# Nanobody variants against a DUF1876 domain-containing protein

The target was a DUF1876 domain-containing protein from Pseudomonadota.

Target sequence: MPFHPYADEAATLRIGELTAENRLDRVSLHGSLDLTRDRAGLDRARRLKGLVDAALAVLEAEADRLPEAVETGGNTDSVRNPFG

Starting nanobody, numbered sequentially along the chain: EVQLVESGGGLVQPGGSLRLSCAASGFTISYIISSWVRQAPGKGLEWIGRITLGGSTSYNPSLKSLVTISRDNSKNTLYLQMNSLRAEDTATYYCATLALDVDTFKVVNYWGQGTTVTVSS

In silico complex, binder last:
């Protein structure tokens, strides 16, 4: 089952002890996550990066329509392929 | 439980118009970045355009004058309107959504099955 950031009020993911909860207006992250200097930590870091990248792709695609994106409003000048 | 089903393909005369549909189930299409992509026989994938959660659209510059992406939130359906069709527009057309693959934790496209458009006299 794919996870679509901001697409429902129900989906959850876990990375170690960190929980991500989907909402229409946010992706809520709570709990804790150790990025230890070992293979397990590398895996957790890659998973966290993927989660953040997915959420960021949604936010950047809407940067020119986000309210209150004044100083940090992302890519308001151009359209980018979110997959590339 | 999550599905994208394209429809509306078929045979159409050159110069004609066609509207393709992508019905979503298991999620709300208006909350998702969605794209249309096509693959002509023997060719690679060609990006057509996308629509964001807020409704902003962007298009492949080479197709911009010929296509329009829209959605109907009450029907949870994404549309691709195509005009002035030519033989080179013959392809399988797919809708796709941006998603996180929960097994690999990579950003991927989640695809529909595709609908085939044939433009022929």
């Amino acid at each position: 089952m794919p996870f679509h950031p901001y697409a429902d009020e129900a989906a959850t993911l876990r990375i170690g002890e960190l929980t991500a909860e989907n909402r229409l207006d946010r992706v809520s992250l709570h709990g804790s996550l150790d990025l230890t200097r070992d293979r397990a930590g590398l895996d957790r870091a890659r998973r966290l990066k993927g989660l953040v990248d997915a959420a960021l792709a949604v936010l950047e695609a809407e940067a020119d329509r986000l309210p209150e994106a004044v100083e940090t409003g992302g890519n308001t000048d151009s359209v980018r392929n979110p997959f590339g | 439980e999550v599905q994208l089903v394209e429809s509306g393909g078929g045979l159409v005369q050159p110069g004609g118009s066609l509207r393709l549909s992508c019905a979503a189930s298991g999620f709300t299409i208006s909350y998702i970045i969605s794209s249309w992509v096509r693959q002509a026989p023997g060719k690679g994938l060609e990006w057509i355009g996308r629509i964001t959660l807020g409704g902003s659209t962007s298009y492949n510059p080479s197709l911009k004058s010929l296509v329009t992406i829209s959605r109907d939130n009450s029907k949870n359906t994404l549309y691709l309107q195509m005009n002035s069709l030519r033989a080179e527009d013959t392809a399988t057309y797919y809708c796709a959504t941006l998603a996180l693959d929960v097994d690999t934790f990579k950003v991927v496209n989640y695809w529909g099955q595709g609908t085939t458009v044939t433009v022929s006299s």

All structures and outcomes were computed rather than measured, with binding predicted from a model's scoring of the interface.

## 1. Y31W

Y31W in CDR1 was inferior by the score to the starting design, which remained the parent. The tyrosine had rested against target A7 and L24, whereas the variant could not be placed reliably. The larger indole may not have fitted there.

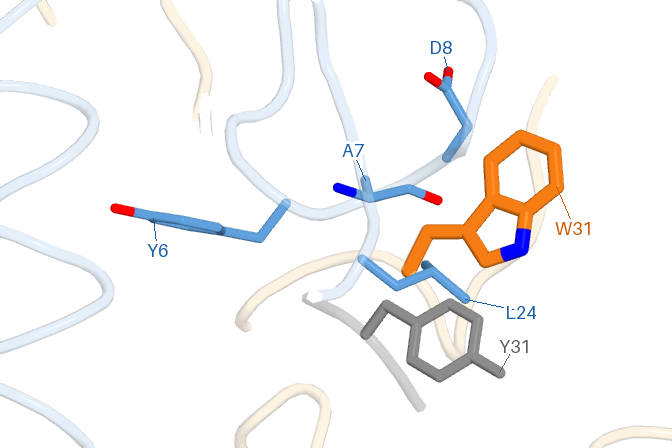
Y31W beside target Y6, A7, D8 and L24, with the old side chain gray, the new one orange and target residues blue. Throughout, dashed lines are the polar contacts of just the one model drawn; only those that persist from model to model count as bonds in the text.

## 2. R50Y

R50Y in CDR2 was predicted to be deleterious. The arginine had only grazed target A61, yet its replacement left no dependable binding pose. So slight a contact did not explain the loss.

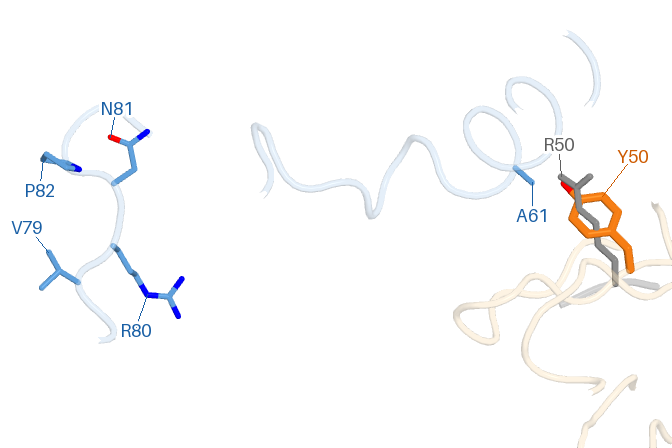
R50Y with target A61 and V79 through P82.

## 3. G55W

G55W in CDR2 was predicted to be neutral and was not retained. The glycine had lain at the edge of target E62 and R65. Tryptophan found no consistent partner, and the backbone of binder G54 lost its hydrogen bond to target R65.

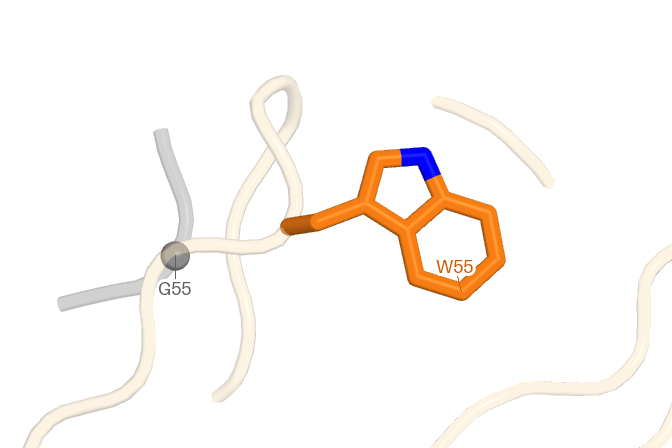
G55W, with no target residue near enough to draw.

## 4. Y110F

Y110F in CDR3 was predicted to stabilize the complex, and the variant became the parent. Without the hydroxyl, the ring kept its contact with target P2 and also reached H4. Binder V102 gained a backbone hydrogen bond with target M1. This closer fit to the target's N-terminus apparently outweighed lost packing between binder I33 and target V58, and between binder T52 and target A61 and E62.

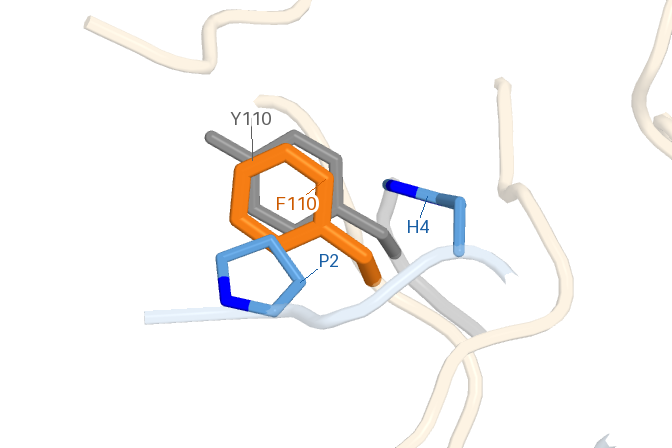
Y110F beside target P2 and H4.

## 5. A99Y

A99Y in CDR3 was far inferior by the score. The alanine methyl had sat against target P2 and H4, and with tyrosine no convincing complex emerged. A rigid ring may have crowded this segment.

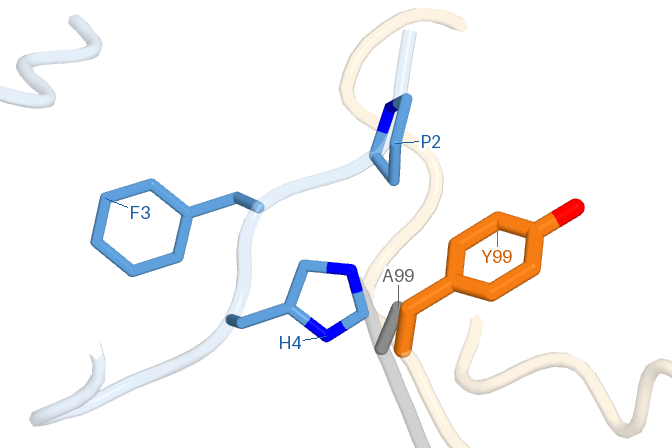
A99Y with target P2, F3 and H4.

## 6. I32Y

I32Y in CDR1 was predicted to destabilize the complex severely. Isoleucine had contacted target H4, while the variant's placement was uncertain, suggesting too little room for an aromatic side chain.

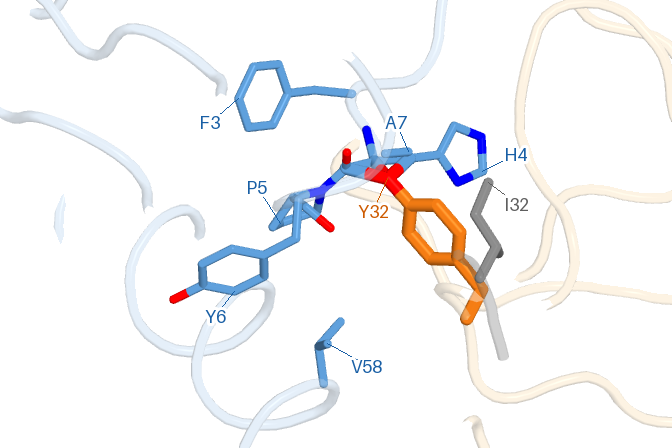
I32Y with target F3 through A7 and V58.

## 7. A99M

A99M was predicted to be strongly deleterious. Replacing the alanine next to target P2 and H4 again left no reliable pose. Methionine is flexible, so ring rigidity alone could not account for this position's sensitivity.

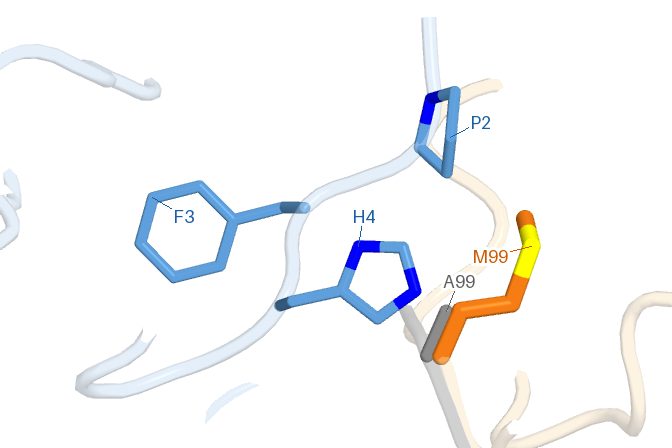
A99M beside target P2, F3 and H4.

## 8. T52R/G54E/A99M

The combination T52R/G54E/A99M was far inferior to the parent by the score. In the parent's CDR2, T52 had no persistent contact and the G54 backbone hydrogen-bonded to target E62. The variant could not be positioned with confidence. A glutamate near target E62 might have been repelled, but A99M alone had already caused a large loss, leaving the CDR2 effects unresolved.

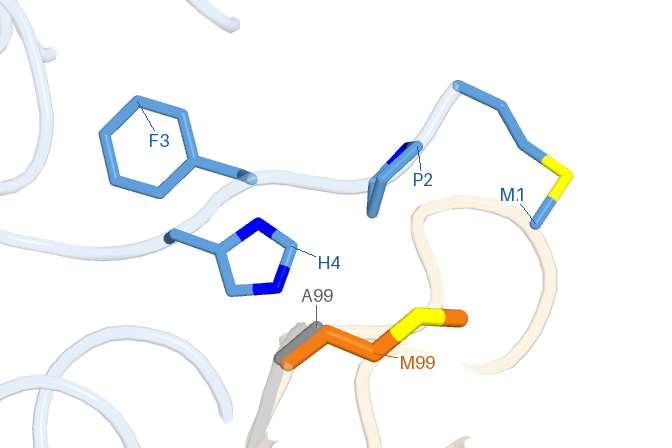
The A99M edit of this variant, with target M1 through H4.

## 9. F27P

F27P in CDR1 was predicted to be highly deleterious. The phenyl ring had leaned on target H4, and the variant had no trustworthy pose. Proline removed both the ring and a backbone NH, and may have distorted the loop.

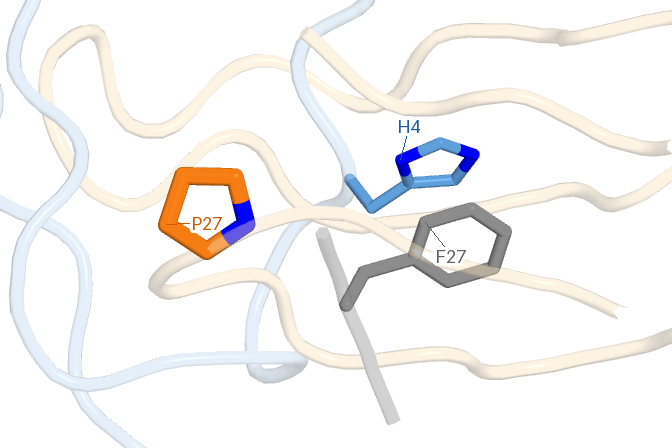
F27P laid onto the parent's pose, with target H4.

## 10. V107P

V107P in CDR3 was predicted to destabilize the complex. Valine had covered D53 and A54 on the target helix, whereas proline made no lasting contact. A new hydrogen bond from the backbone of binder D103 to target R47 apparently did not compensate.

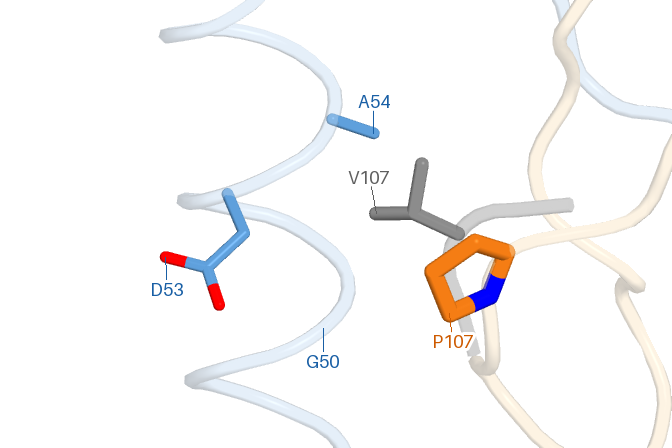
V107P with target G50, D53 and A54.

## 11. L100Y

By the score, L100Y in CDR3 was inferior to the parent. Leucine had nestled among target F3, G50, L51 and A54, pairing its backbone with that of F3. Tyrosine kept most of this, exchanged target A54 for L13 and hydrogen-bonded to the target R47 backbone. Binder D103 also bonded to the backbone of target M1. However, binder F105 lost target L13 and I15, suggesting that the new ring displaced it.

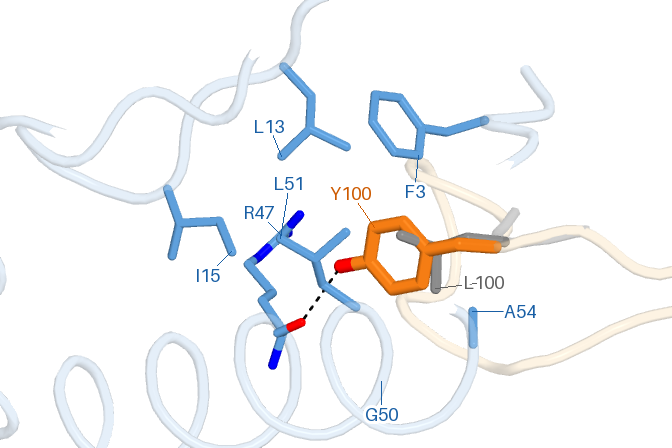
L100Y among target F3, L13, I15, R47, G50, L51 and A54.

## 12. I32V

I32V in CDR1 was predicted to be beneficial and joined Y110F in the parent. Valine touched target H4 just as isoleucine had, so the contacts did not explain the gain. Together with I32Y, the result suggested a preference for a compact side chain.

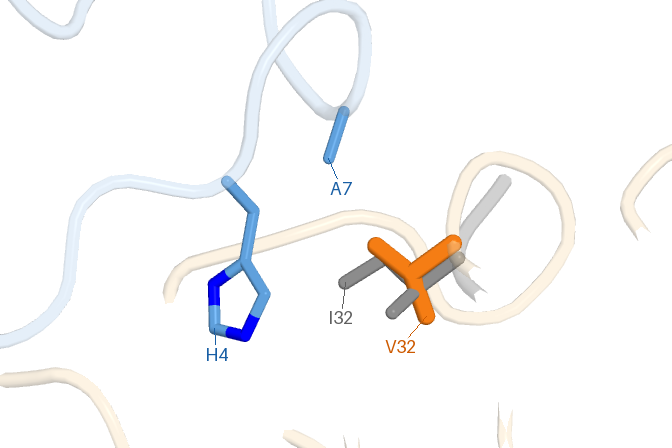
I32V beside target H4 and A7.

## 13. L100F

L100F was predicted to destabilize the complex greatly. Phenylalanine retained the leucine's contacts and added target L13, while binder D103 gained a hydrogen bond to the target M1 backbone. As with tyrosine, binder F105 lost target L13. Competition between the rings could underlie both results, although it did not explain the size of this loss.

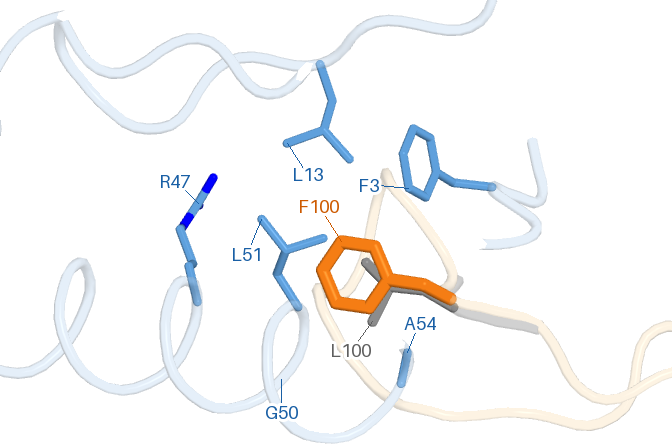
L100F among target F3, L13, R47, G50, L51 and A54.

## 14. D103E

D103E in CDR3 was level with the parent by the score and was not kept. Aspartate had brushed target M1 and R47, and glutamate brushed only R47. Lengthening this peripheral acid seemed to matter little.

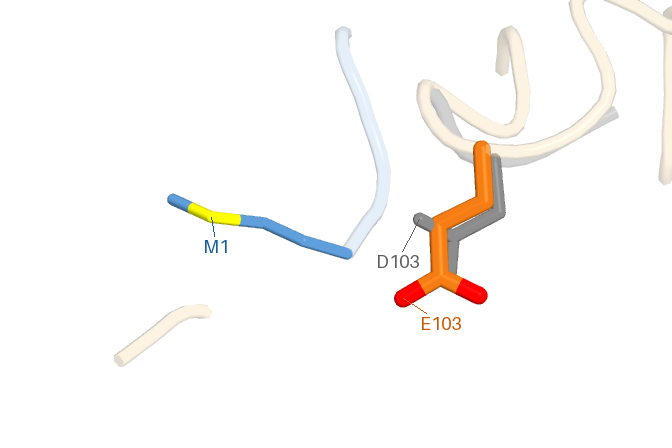
D103E with target M1.

## 15. V102T

V102T in CDR3 was predicted to be neutral, leaving the parent unchanged. Threonine preserved the backbone pairing with target M1 but gave up valine's packing against M1 and F3. Its hydroxyl added a hydrogen bond to the M1 backbone, plausibly an even trade.

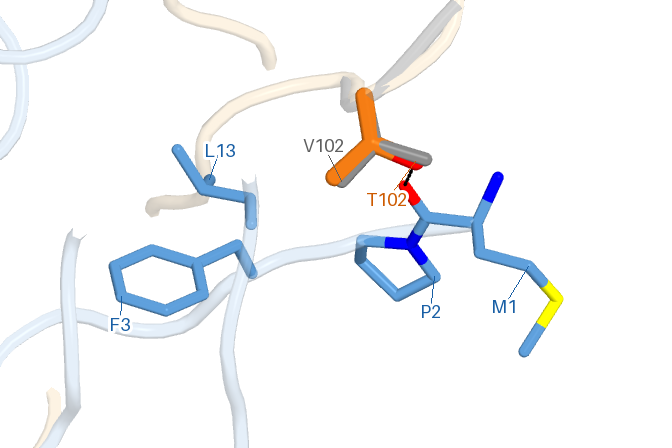
V102T with target M1, P2, F3 and L13.

## 16. F27R

F27R in CDR1 was inferior by the score. Arginine formed a salt bridge with target D8 in place of ring contacts with H4 and A7, and binder T28 lost its hydrogen bonds to the target A7 backbone. Binder I33 shifted from target A61 to V58, while binder R50 and T52 gained target A61 and E62, respectively. The losses in CDR1 appeared to outweigh these additions.

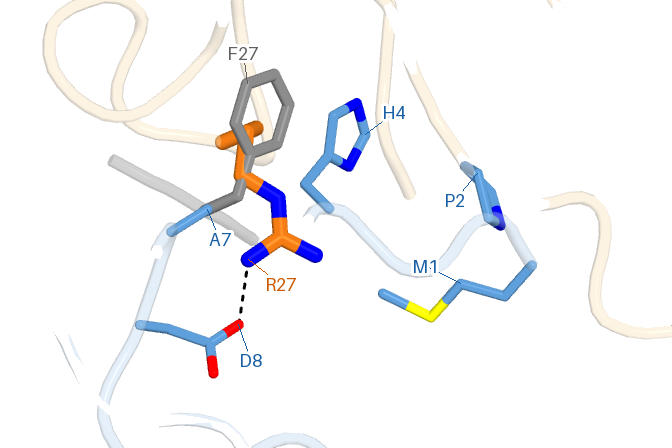
F27R with target M1, P2, H4, A7 and D8.

## 17. G54L/A99Q/F110Y

G54L/A99Q/F110Y was superior by the score and was carried forward. In CDR2, leucine lay against target E62, replacing the glycine's backbone hydrogen bond. In CDR3, glutamine only skimmed target H4, where alanine had contacted P2 and H4, and the restored Y110 lost the phenylalanine's contact with target P2.

Elsewhere, binder Y31, I33 and R50 gained target H4, V58 and A61, respectively, while binder V2 lost target P2 and binder F27 lost target H4 and A7. Contact thus seemed to shift from the target's N-terminus toward its helix, perhaps explaining why glutamine was tolerated at position 99 when methionine and tyrosine were not. No edit could be credited individually.

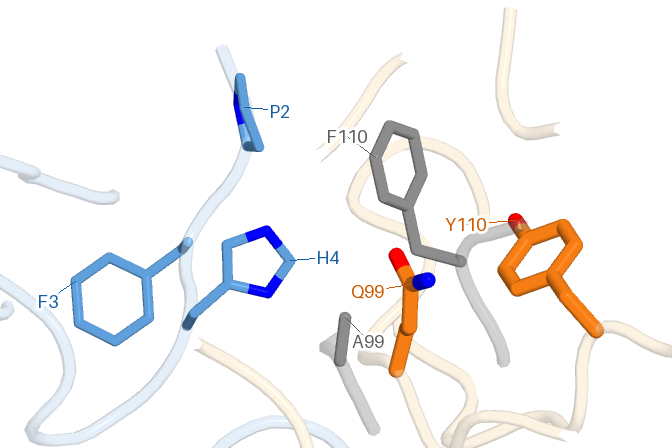
A99Q and F110Y with target P2, F3 and H4.

## Best design and predicted preferences

Variant 17 was the best overall, differing from the start by I32V/G54L/A99Q. It was far superior to the start by the score, and its interface was modelled with moderate confidence.

Final sequence: EVQLVESGGGLVQPGGSLRLSCAASGFTISYVISSWVRQAPGKGLEWIGRITLLGSTSYNPSLKSLVTISRDNSKNTLYLQMNSLRAEDTATYYCATLQLDVDTFKVVNYWGQGTTVTVSS

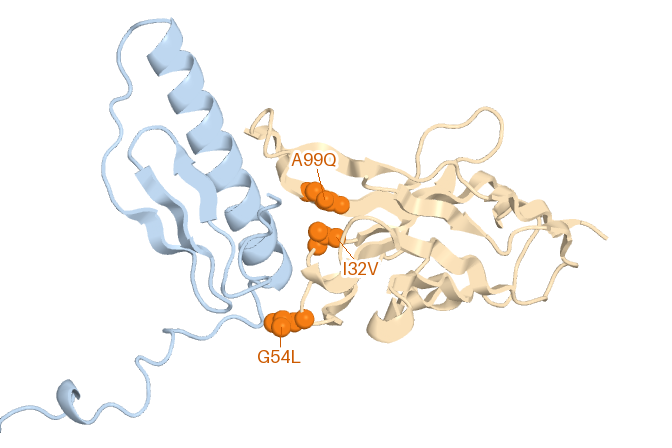
The final complex, with the target pale blue, the binder pale orange and side chains that differ from the start as orange spheres.

The predictions favored a largely hydrophobic CDR3. Binder L100 met target G50, L51 and A54, and V107 met target D53 and A54. Binder F105, which was never varied, lay against target L13, I15 and R47. Position 102 accepted valine or threonine, and 103 either acid.

In CDR1, the predictions favored tyrosine at 31 and compact valine at 32 against target H4, and phenylalanine over proline or arginine at 27. Binder I33, R50, T52, L53 and L54 lined the target helix from A57 to E62, with hydrogen bonds from binder T52 and S56 to target E62 and R65. Leucine at 54 and glutamine at 99 were supported only together, alongside Y110.

The predictions disfavored aromatic rings at binder positions 32 and 100, tryptophan at 31, tyrosine at 50, proline at 107, and tyrosine or methionine at 99. An added hydrogen bond or salt bridge brought no predicted benefit in the single edits that gave up existing packing for it.